# Side-chain recognition at the surface of a helix-turn-helix regulator

A phenylalanine, flanked in sequence by an arginine and an asparagine, offered an aromatic ring on an otherwise largely polar stretch of the target, a helix-turn-helix transcriptional regulator from Gammaproteobacteria. The site also took in several lysines and a greasy loop of proline, methionine and valine.

Target sequence: MSDYNVYSRHCPARLFFDRLAERWVLLIIGLLRQQPTLRFNEIKREVDGISQKVLSQKLKLLERDGLVAREVYPSMPVRVEYRLTELGRSYADTIEQVSQWAQQHVETLLAAQLRFDETQAAEEQERARPPLRFLSPLNKPANPGNNKNGE

Starting binder, a helical miniprotein of 92 residues: SPFTPDEYRDLLLEILADGDDAALDLLPLIAEEIPYFSEEQLARLEAVLAKSGPASRPFREVAHKFMGEEELDALRRDFFEKIAAAREAQAQ

Structure prediction before any mutation:
Amino acid sequence: MSDYNVYSRHCPARLFFDRLAERWVLLIIGLLRQQPTLRFNEIKREVDGISQKVLSQKLKLLERDGLVAREVYPSMPVRVEYRLTELGRSYADTIEQVSQWAQQHVETLLAAQLRFDETQAAEEQERARPPLRFLSPLNKPANPGNNKNGE
Amino acid sequence: SPFTPDEYRDLLLEILADGDDAALDLLPLIAEEIPYFSEEQLARLEAVLAKSGPASRPFREVAHKFMGEEELDALRRDFFEKIAAAREAQAQ
């Protein structure tokens, strides 16, 4: 049993929590879950937008954390492959559940964003409307603040 | 392993210099070995990674299959920094 508590600000598990939630780490782990091994350039090609330097740094971190194993075959030619460890696969399975949840609810999440944005726009427009006393000297419906889409 | 550590370092540099499509897979290994390179190996790595010249042409051509010039320049700066650090450590 573990005595660690992630809600404590000094908990060592927070270090791994922060690192393991990083976008590049999530993509690398997810890709390695789908395939038994990959070479460095195969990973770089599949993770669109990652640089050589960042990929190298993340793979080294994942190896240091015991989530990824690097295997070097020192024959002719030298070959290098990356795979998930048993611990790394356990983490990848957890992330897959999060990915599946996001995929299942993407339309619901986007609809909620749209409703929030529409509500914020309506509130901003109501706050921008001048009081009727200010409109008295400019008593004109052509005030540009009057929204044409008043649906 | 059939290679001494020094032979292994030379092999890594030969593969990189030849510009084989797999050369980029070895960059992480080369980075780890830089602290142990001789001055001759450091100079060879510098020449292979240079922006111009015949020694760098095969690597430049294969690298451009996977990255643009700006990323390649960043890779050069990163490796040249490592080379400089190794030279400084050897002078001490």

All structures and effects on binding were computed rather than measured. Each design was made from, and compared with, the best one so far, called the working design.

## 1. V48T

The V48T variant, built from the starting binder, was predicted to bind neither more nor less strongly. Position 48, in the binder's third helix, had no lasting contact with the target as either valine or threonine, so the new hydroxyl had no evident partner there. The swap was not kept.

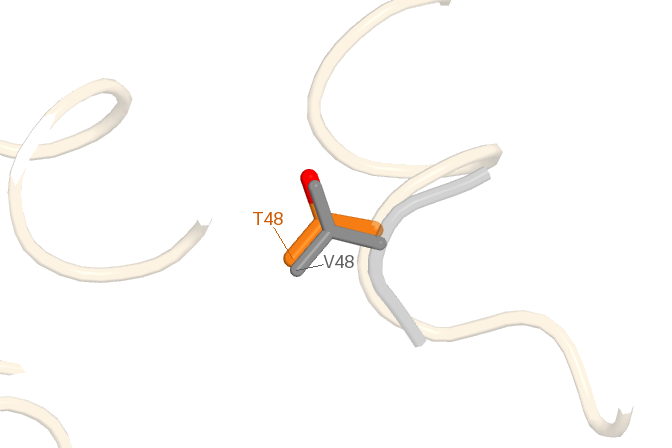
V48T, with the old side chain in gray and the new in orange; target residues, blue in other close-ups, were too distant to be drawn. Throughout, dashed lines are the polar contacts of just the one model drawn; the text follows the consensus of the predictions, so the two can differ.

## 2. L24Y/E71Y

Modeling suggested that, upon L24Y/E71Y, the binder lost much of its affinity. Leu24, in its second helix, had rested against target Asn41. Glu71, in its fifth, had formed a salt bridge with target Lys44, lain against Ser51 and hydrogen-bonded to the backbone of Gln52.

The variant could not be placed reliably on the target and was dropped. Losing the charge or adding bulky rings could have been responsible, but the two swaps were not separated.

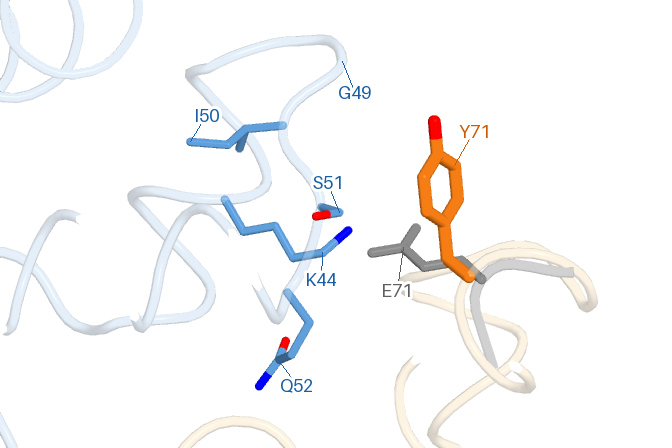
E71Y, overlaid on the earlier design's pose, near target Lys44, Ser51 and Gln52.

## 3. F66I

The binder with F66I roughly matched the working design in predicted binding. Phe66, in its fourth helix, had leaned on target Asn41, whereas isoleucine lay against target Lys44 and Arg45. Both made a hydrogen bond from their backbone to Lys44. Such a bond needs no particular side chain, which may explain the tolerance. Phenylalanine stayed.

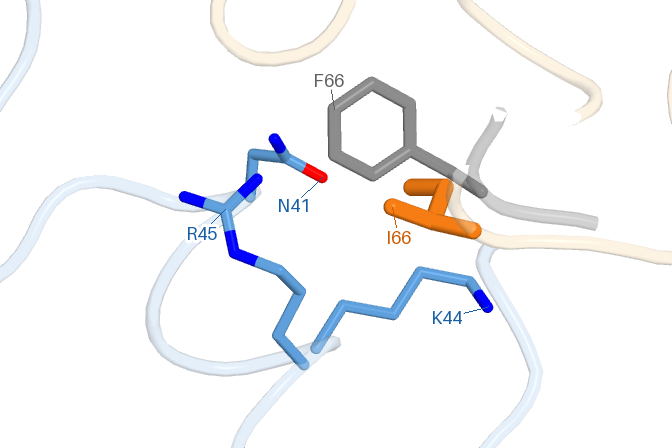
F66I beside target Asn41, Lys44 and Arg45.

## 4. L29Y/E71M

For L29Y/E71M, the computed effect on binding was strongly unfavorable. Leu29, in the binder's second helix, had nestled among target Arg70, Val72 and Val80, where a larger, more polar tyrosine may have fitted poorly. Methionine offered roughly the reach of binder Glu71 without the charge that paired with target Lys44. No trustworthy complex emerged to support either explanation, and both swaps were discarded.

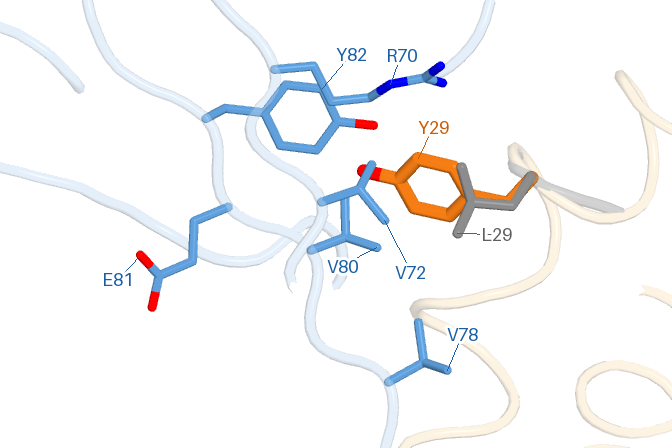
L29Y, overlaid on the earlier design's pose, among target Arg70, Val72, Val80 and Tyr82.

## 5. L11I/D25T

For the L11I/D25T variant, binding was expected to be far weaker than the working design's. Leu11, in the binder's first helix, had covered Met76 and Val78 of the target loop. Asp25, in its second, had paired with target Arg39 and hydrogen-bonded to the backbone of Asn41.

Both replacements branch close to the backbone, and threonine also lacks the negative charge. Either change could have disturbed the fit, but the bound arrangement was too uncertain to interpret. Neither was retained.

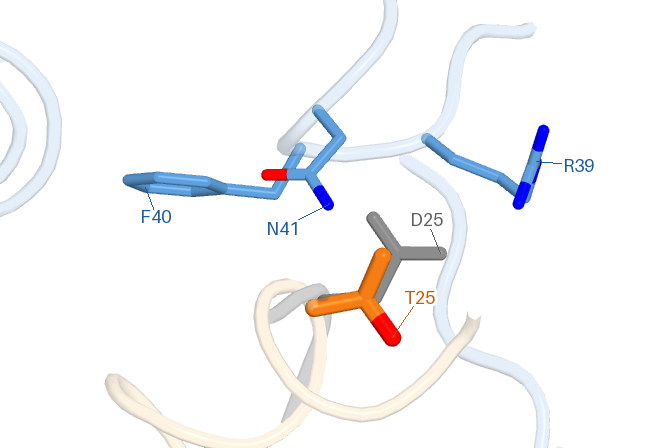
D25T, superimposed on the earlier design's pose, with target Arg39, Phe40 and Asn41.

## 6. D18S/L24I

Built from the still unchanged starting sequence, the D18S/L24I variant was predicted to be much the stronger binder. Position 18, in the binder's first helix, made no persistent contact before or after. At position 24, leucine had reached only target Asn41, while isoleucine also met the ring of Phe40. Elsewhere, binder Leu12 settled against target Val78, and binder Phe66 and Met67 against target Lys44.

A better hydrophobic fit against Phe40 was a plausible cause, although a contribution from Ser18 could not be excluded. This variant became the working design.

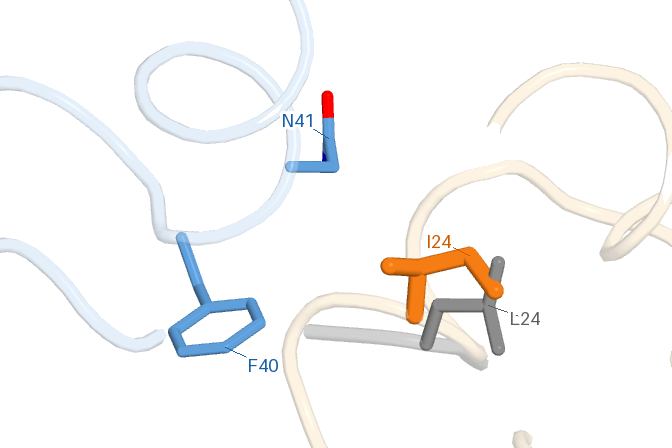
L24I beside target Phe40 and Asn41.

## 7. Y8H/D21L

Upon Y8H/D21L, the modeled affinity fell sharply. Tyr8, in the binder's first helix, had lain against target Pro74 and Val78, contacts that the smaller histidine did not sustain. Position 21, in the second helix, only grazed target Asn41 as either aspartate or leucine.

Binder Ile24 also lost target Phe40, and binder Leu29 lost target Val72 and Val80, suggesting a wider loosening of the hydrophobic contacts. The pair was set aside.

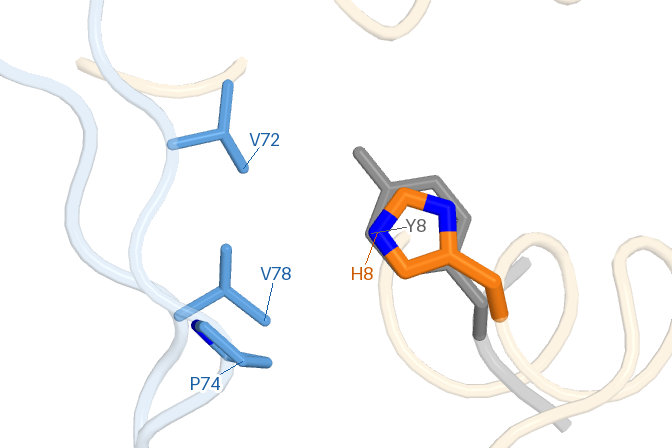
Y8H near target Val72, Pro74 and Val78.

## 8. L12Y/D21L

The binder with L12Y/D21L was predicted to underperform the working design by a wide margin. Leu12, in its first helix, had touched target Val78, and tyrosine may have been too large for that spot. However, no dependable binding mode was found, and D21L had also been present in the preceding design, so the lost aspartate was equally suspect. Neither swap was adopted.

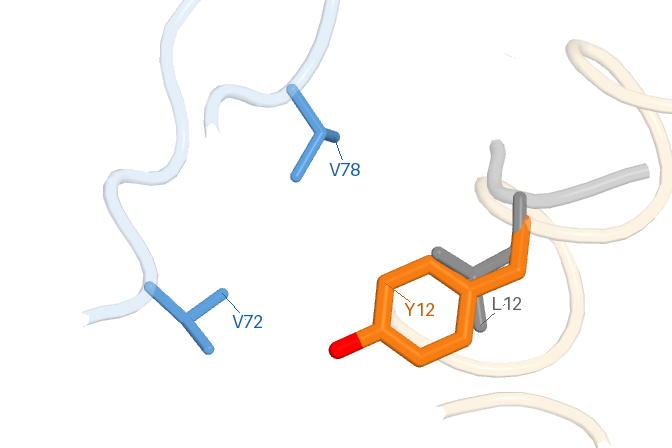
L12Y with target Val72 and Val78.

## 9. T4S/R60V

The calculated effect of T4S/R60V on binding was essentially nil. Binder Thr4 lay in a loop and Arg60 in the fourth helix, and neither position engaged the target steadily before or after. That probably explained why even removing a charge mattered so little. The working design was unchanged.

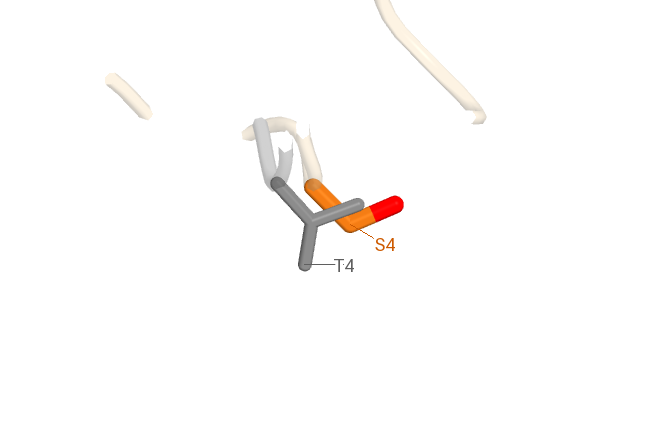
T4S, with no target residue near enough to be drawn.

## 10. L26V/A31E

With L26V/A31E, binding was expected to be stronger than the working design's. Both positions lay in the binder's second helix. Shortening Leu26 to valine removed its contact with target Val78, and binder Leu12 lost the same partner. Glu31 just brushed target Ser56, where alanine had made no regular contact.

These contacts did not explain the gain, though an added acid may have suited the positively charged site. Both swaps were carried forward.

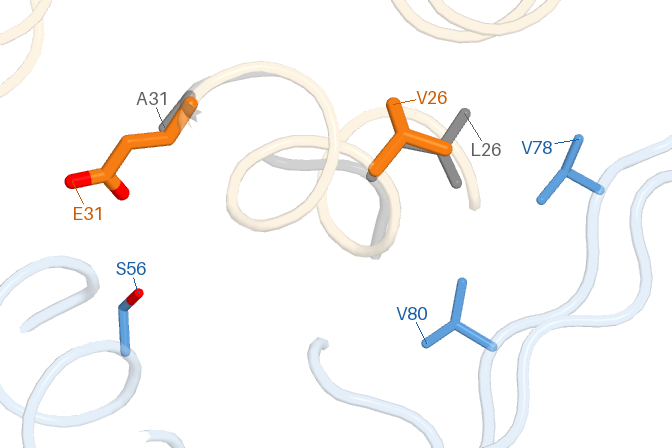
L26V/A31E with target Ser56, Val78 and Val80.

## 11. E71D

The E71D variant, made from this new working design, was the weaker binder in the calculations. Aspartate preserved the salt bridge to target Lys44 and the contact with Ser51, but lost the hydrogen bond to the Gln52 backbone. Binder Leu11 also parted from target Met76. One methylene shorter, the acid apparently could not serve both polar partners at once, and glutamate was retained.

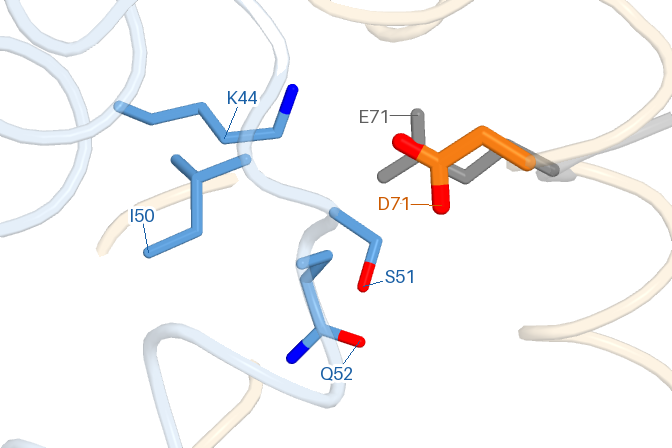
E71D beside target Lys44, Ser51 and Gln52.

## 12. F66Y

Modeling indicated that, upon F66Y, the binder retained about the same affinity. Phe66 by now lay against target Asn41, Lys44 and Arg45. Tyrosine kept those contacts and the backbone bond to Lys44, and added hydrogen bonds to Asn41 and Arg45.

Meanwhile, a salt bridge that binder Asp21 made with target Arg45 in the working design disappeared. One polar interaction may simply have been traded for others. The swap was not kept.

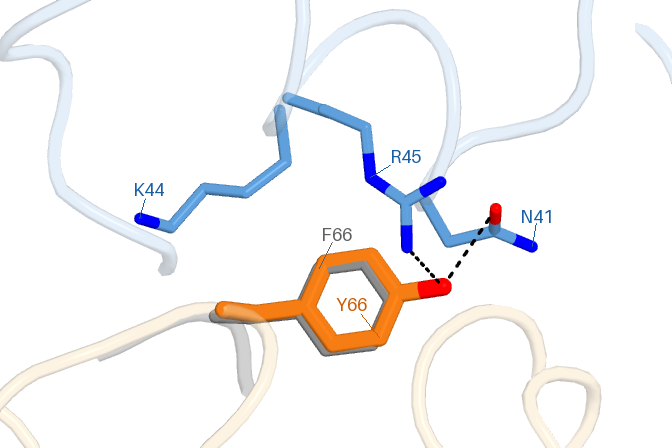
F66Y among target Asn41, Lys44 and Arg45.

## 13. E71S

The binder with E71S fell far short of the working design in predicted binding. Small and neutral, serine held none of glutamate's contacts with target Lys44, Ser51 and Gln52, and binder Phe66 no longer rested against Lys44. Set beside the milder loss with aspartate, this suggested that charge and reach both contributed. Glu71 stayed.

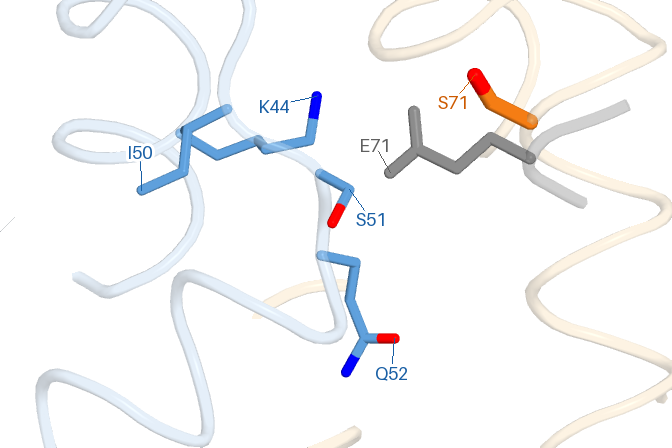
E71S with target Lys44, Ser51 and Gln52.

## 14. D78P

For D78P, the predicted effect on binding was severely unfavorable. Asp78, in the binder's fifth helix, had lain against target Lys53 and formed a salt bridge with it, while proline made no stable contact. Proline also lacks the amide hydrogen that a helix uses for its own bonding, so backbone strain may have compounded the loss of charge. The swap was rejected.

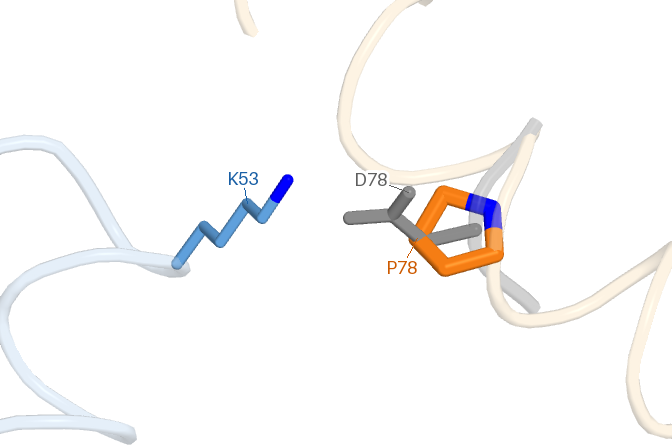
D78P near target Lys53.

## 15. D21L/D25F

The D21L/D25F variant was expected to bind far more weakly than the working design. Binder Asp21 had paired with target Arg45, while binder Asp25 had touched target Arg39 and made hydrogen bonds to Asn41, including its backbone. Hydrophobic replacements could supply neither the charge nor those bonds, a likely reason for the loss, although the model gave no reliable complex. Both aspartates remained.

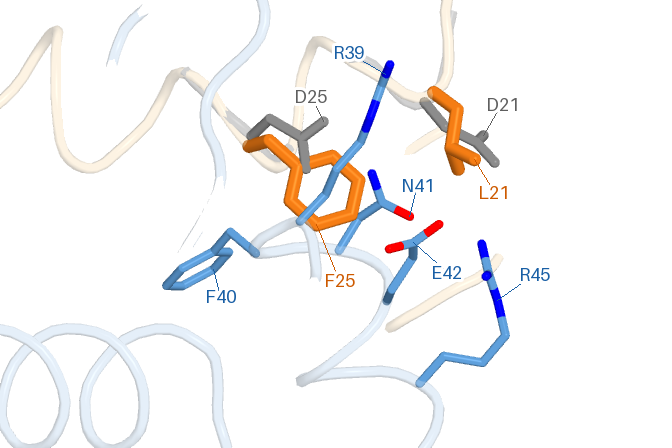
D21L/D25F, overlaid on the earlier design's pose, with target Arg39, Phe40, Asn41 and Arg45.

## 16. I24S

Built from the working design, the I24S variant was computed to be much the weaker binder. Serine gave up isoleucine's contacts with target Phe40 and Asn41 and hydrogen-bonded to target Gln52 instead. Binder Pro28 and Met67 gained contacts with target Ser56 and Gln52, respectively.

However, binder Asp21 lost its bridge to target Arg45, and target Asn41 lost a hydrogen bond with binder Asp25 and its contact with Phe66. The new polar bonds apparently could not replace a hydrophobic side chain that helped seat its neighbors. Isoleucine was retained.

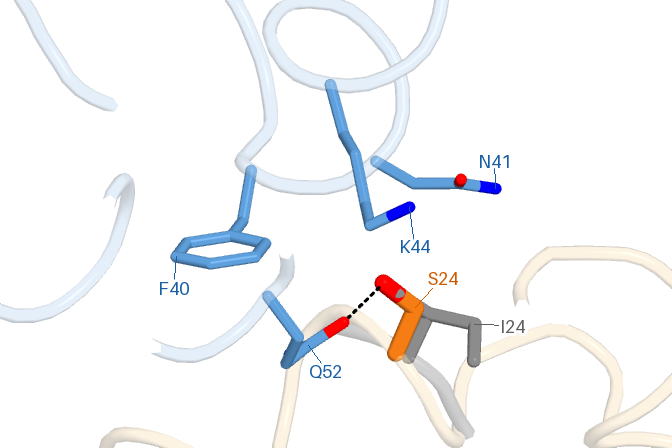
I24S with target Phe40, Asn41, Lys44 and Gln52.

## 17. I15T

Modeling suggested that, upon I15T, the binder gained affinity. Ile15, in its first helix, had rested on target Pro77 and Val78. Threonine, similarly branched, kept both contacts and added a hydrogen bond to the Val78 backbone. Binder Leu11, Leu12 and Glu14 also picked up contacts with target Pro74, Val78 and Met76, respectively.

Even a greasy loop has polar backbone groups, and satisfying one probably helped the helix settle against it. The swap joined the working design.

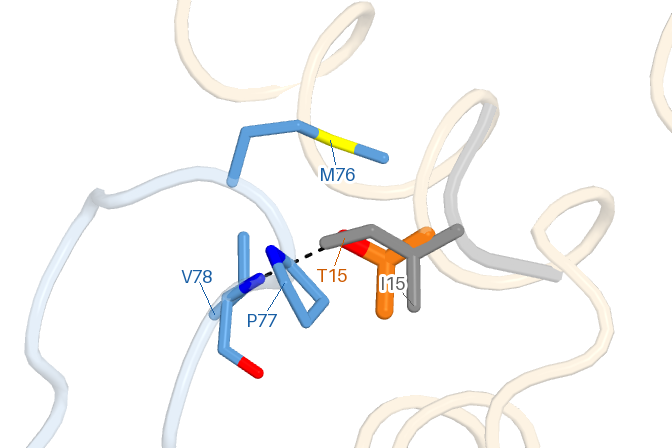
I15T beside target Met76, Pro77 and Val78.

## 18. L12W/P28L

The binder with L12W/P28L was predicted to underperform the working design. Tryptophan kept Leu12's contact with target Val78. In the binder's second helix, Pro28 had touched target Phe40 and Ser56, whereas leucine touched Ser56 and Lys60. Binder Tyr8 gained target Pro74, and binder Met67 lost target Lys44.

Leaving the Phe40 ring may have been costly, but neither swap was tested alone. Both were left out.

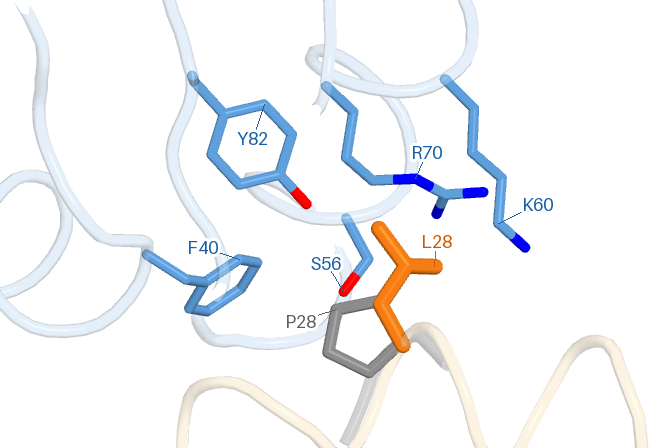
P28L near target Phe40, Ser56 and Lys60.

## The resulting binder

The best design overall was design 17, which carried I15T/D18S/L24I/L26V/A31E and was predicted to bind far better than the start.

Final sequence: SPFTPDEYRDLLLETLASGDDAAIDVLPLIEEEIPYFSEEQLARLEAVLAKSGPASRPFREVAHKFMGEEELDALRRDFFEKIAAAREAQAQ

Its interface was modeled with confidence. In this complex, binder Glu31 formed a salt bridge with target Lys60 and binder Val26 touched target Val78, although neither contact had been apparent when those swaps were introduced.

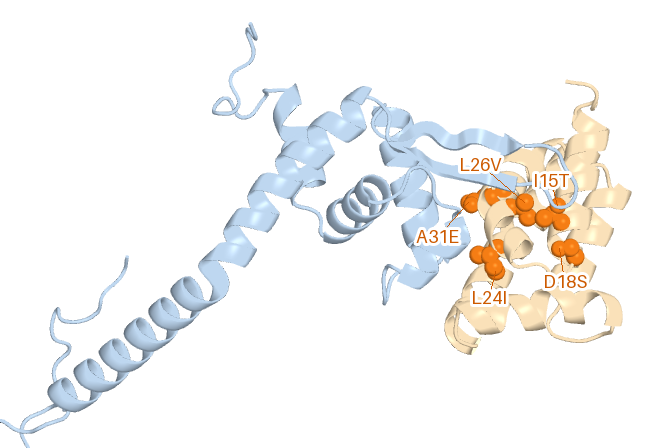
The whole final complex, with the target in pale blue, the binder in pale orange and side chains that differ from the start as orange spheres.

## What the target asked of a binder

The predictions favored compact hydrophobic side chains over target Phe40, supplied by binder Ile24 and Pro28, with binder Leu29 against target Val72 and Val80. Along the target loop, they favored binder Leu11 and Leu12 together with Thr15, which combined packing with a hydrogen bond to the loop's backbone.

Around these contacts, the favored binder presented acids. Its Glu71 appeared to need both charge and length to span target Lys44 and Gln52. Binder Asp78, Glu31 and Glu32 paired with target Lys53, Lys60 and Arg70, respectively, and binder Asp25 hydrogen-bonded to target Asn41. Binder position 66 accepted isoleucine or tyrosine, and positions 4, 48 and 60 tolerated the swaps tried.

The predictions argued against shortening or neutralizing binder Glu71, or placing serine at 24 or proline at 78. With less certainty, because the swaps came in pairs, they also argued against replacing binder Tyr8, Asp21, Asp25 or Pro28, and against large aromatic rings at positions 12, 24 and 29.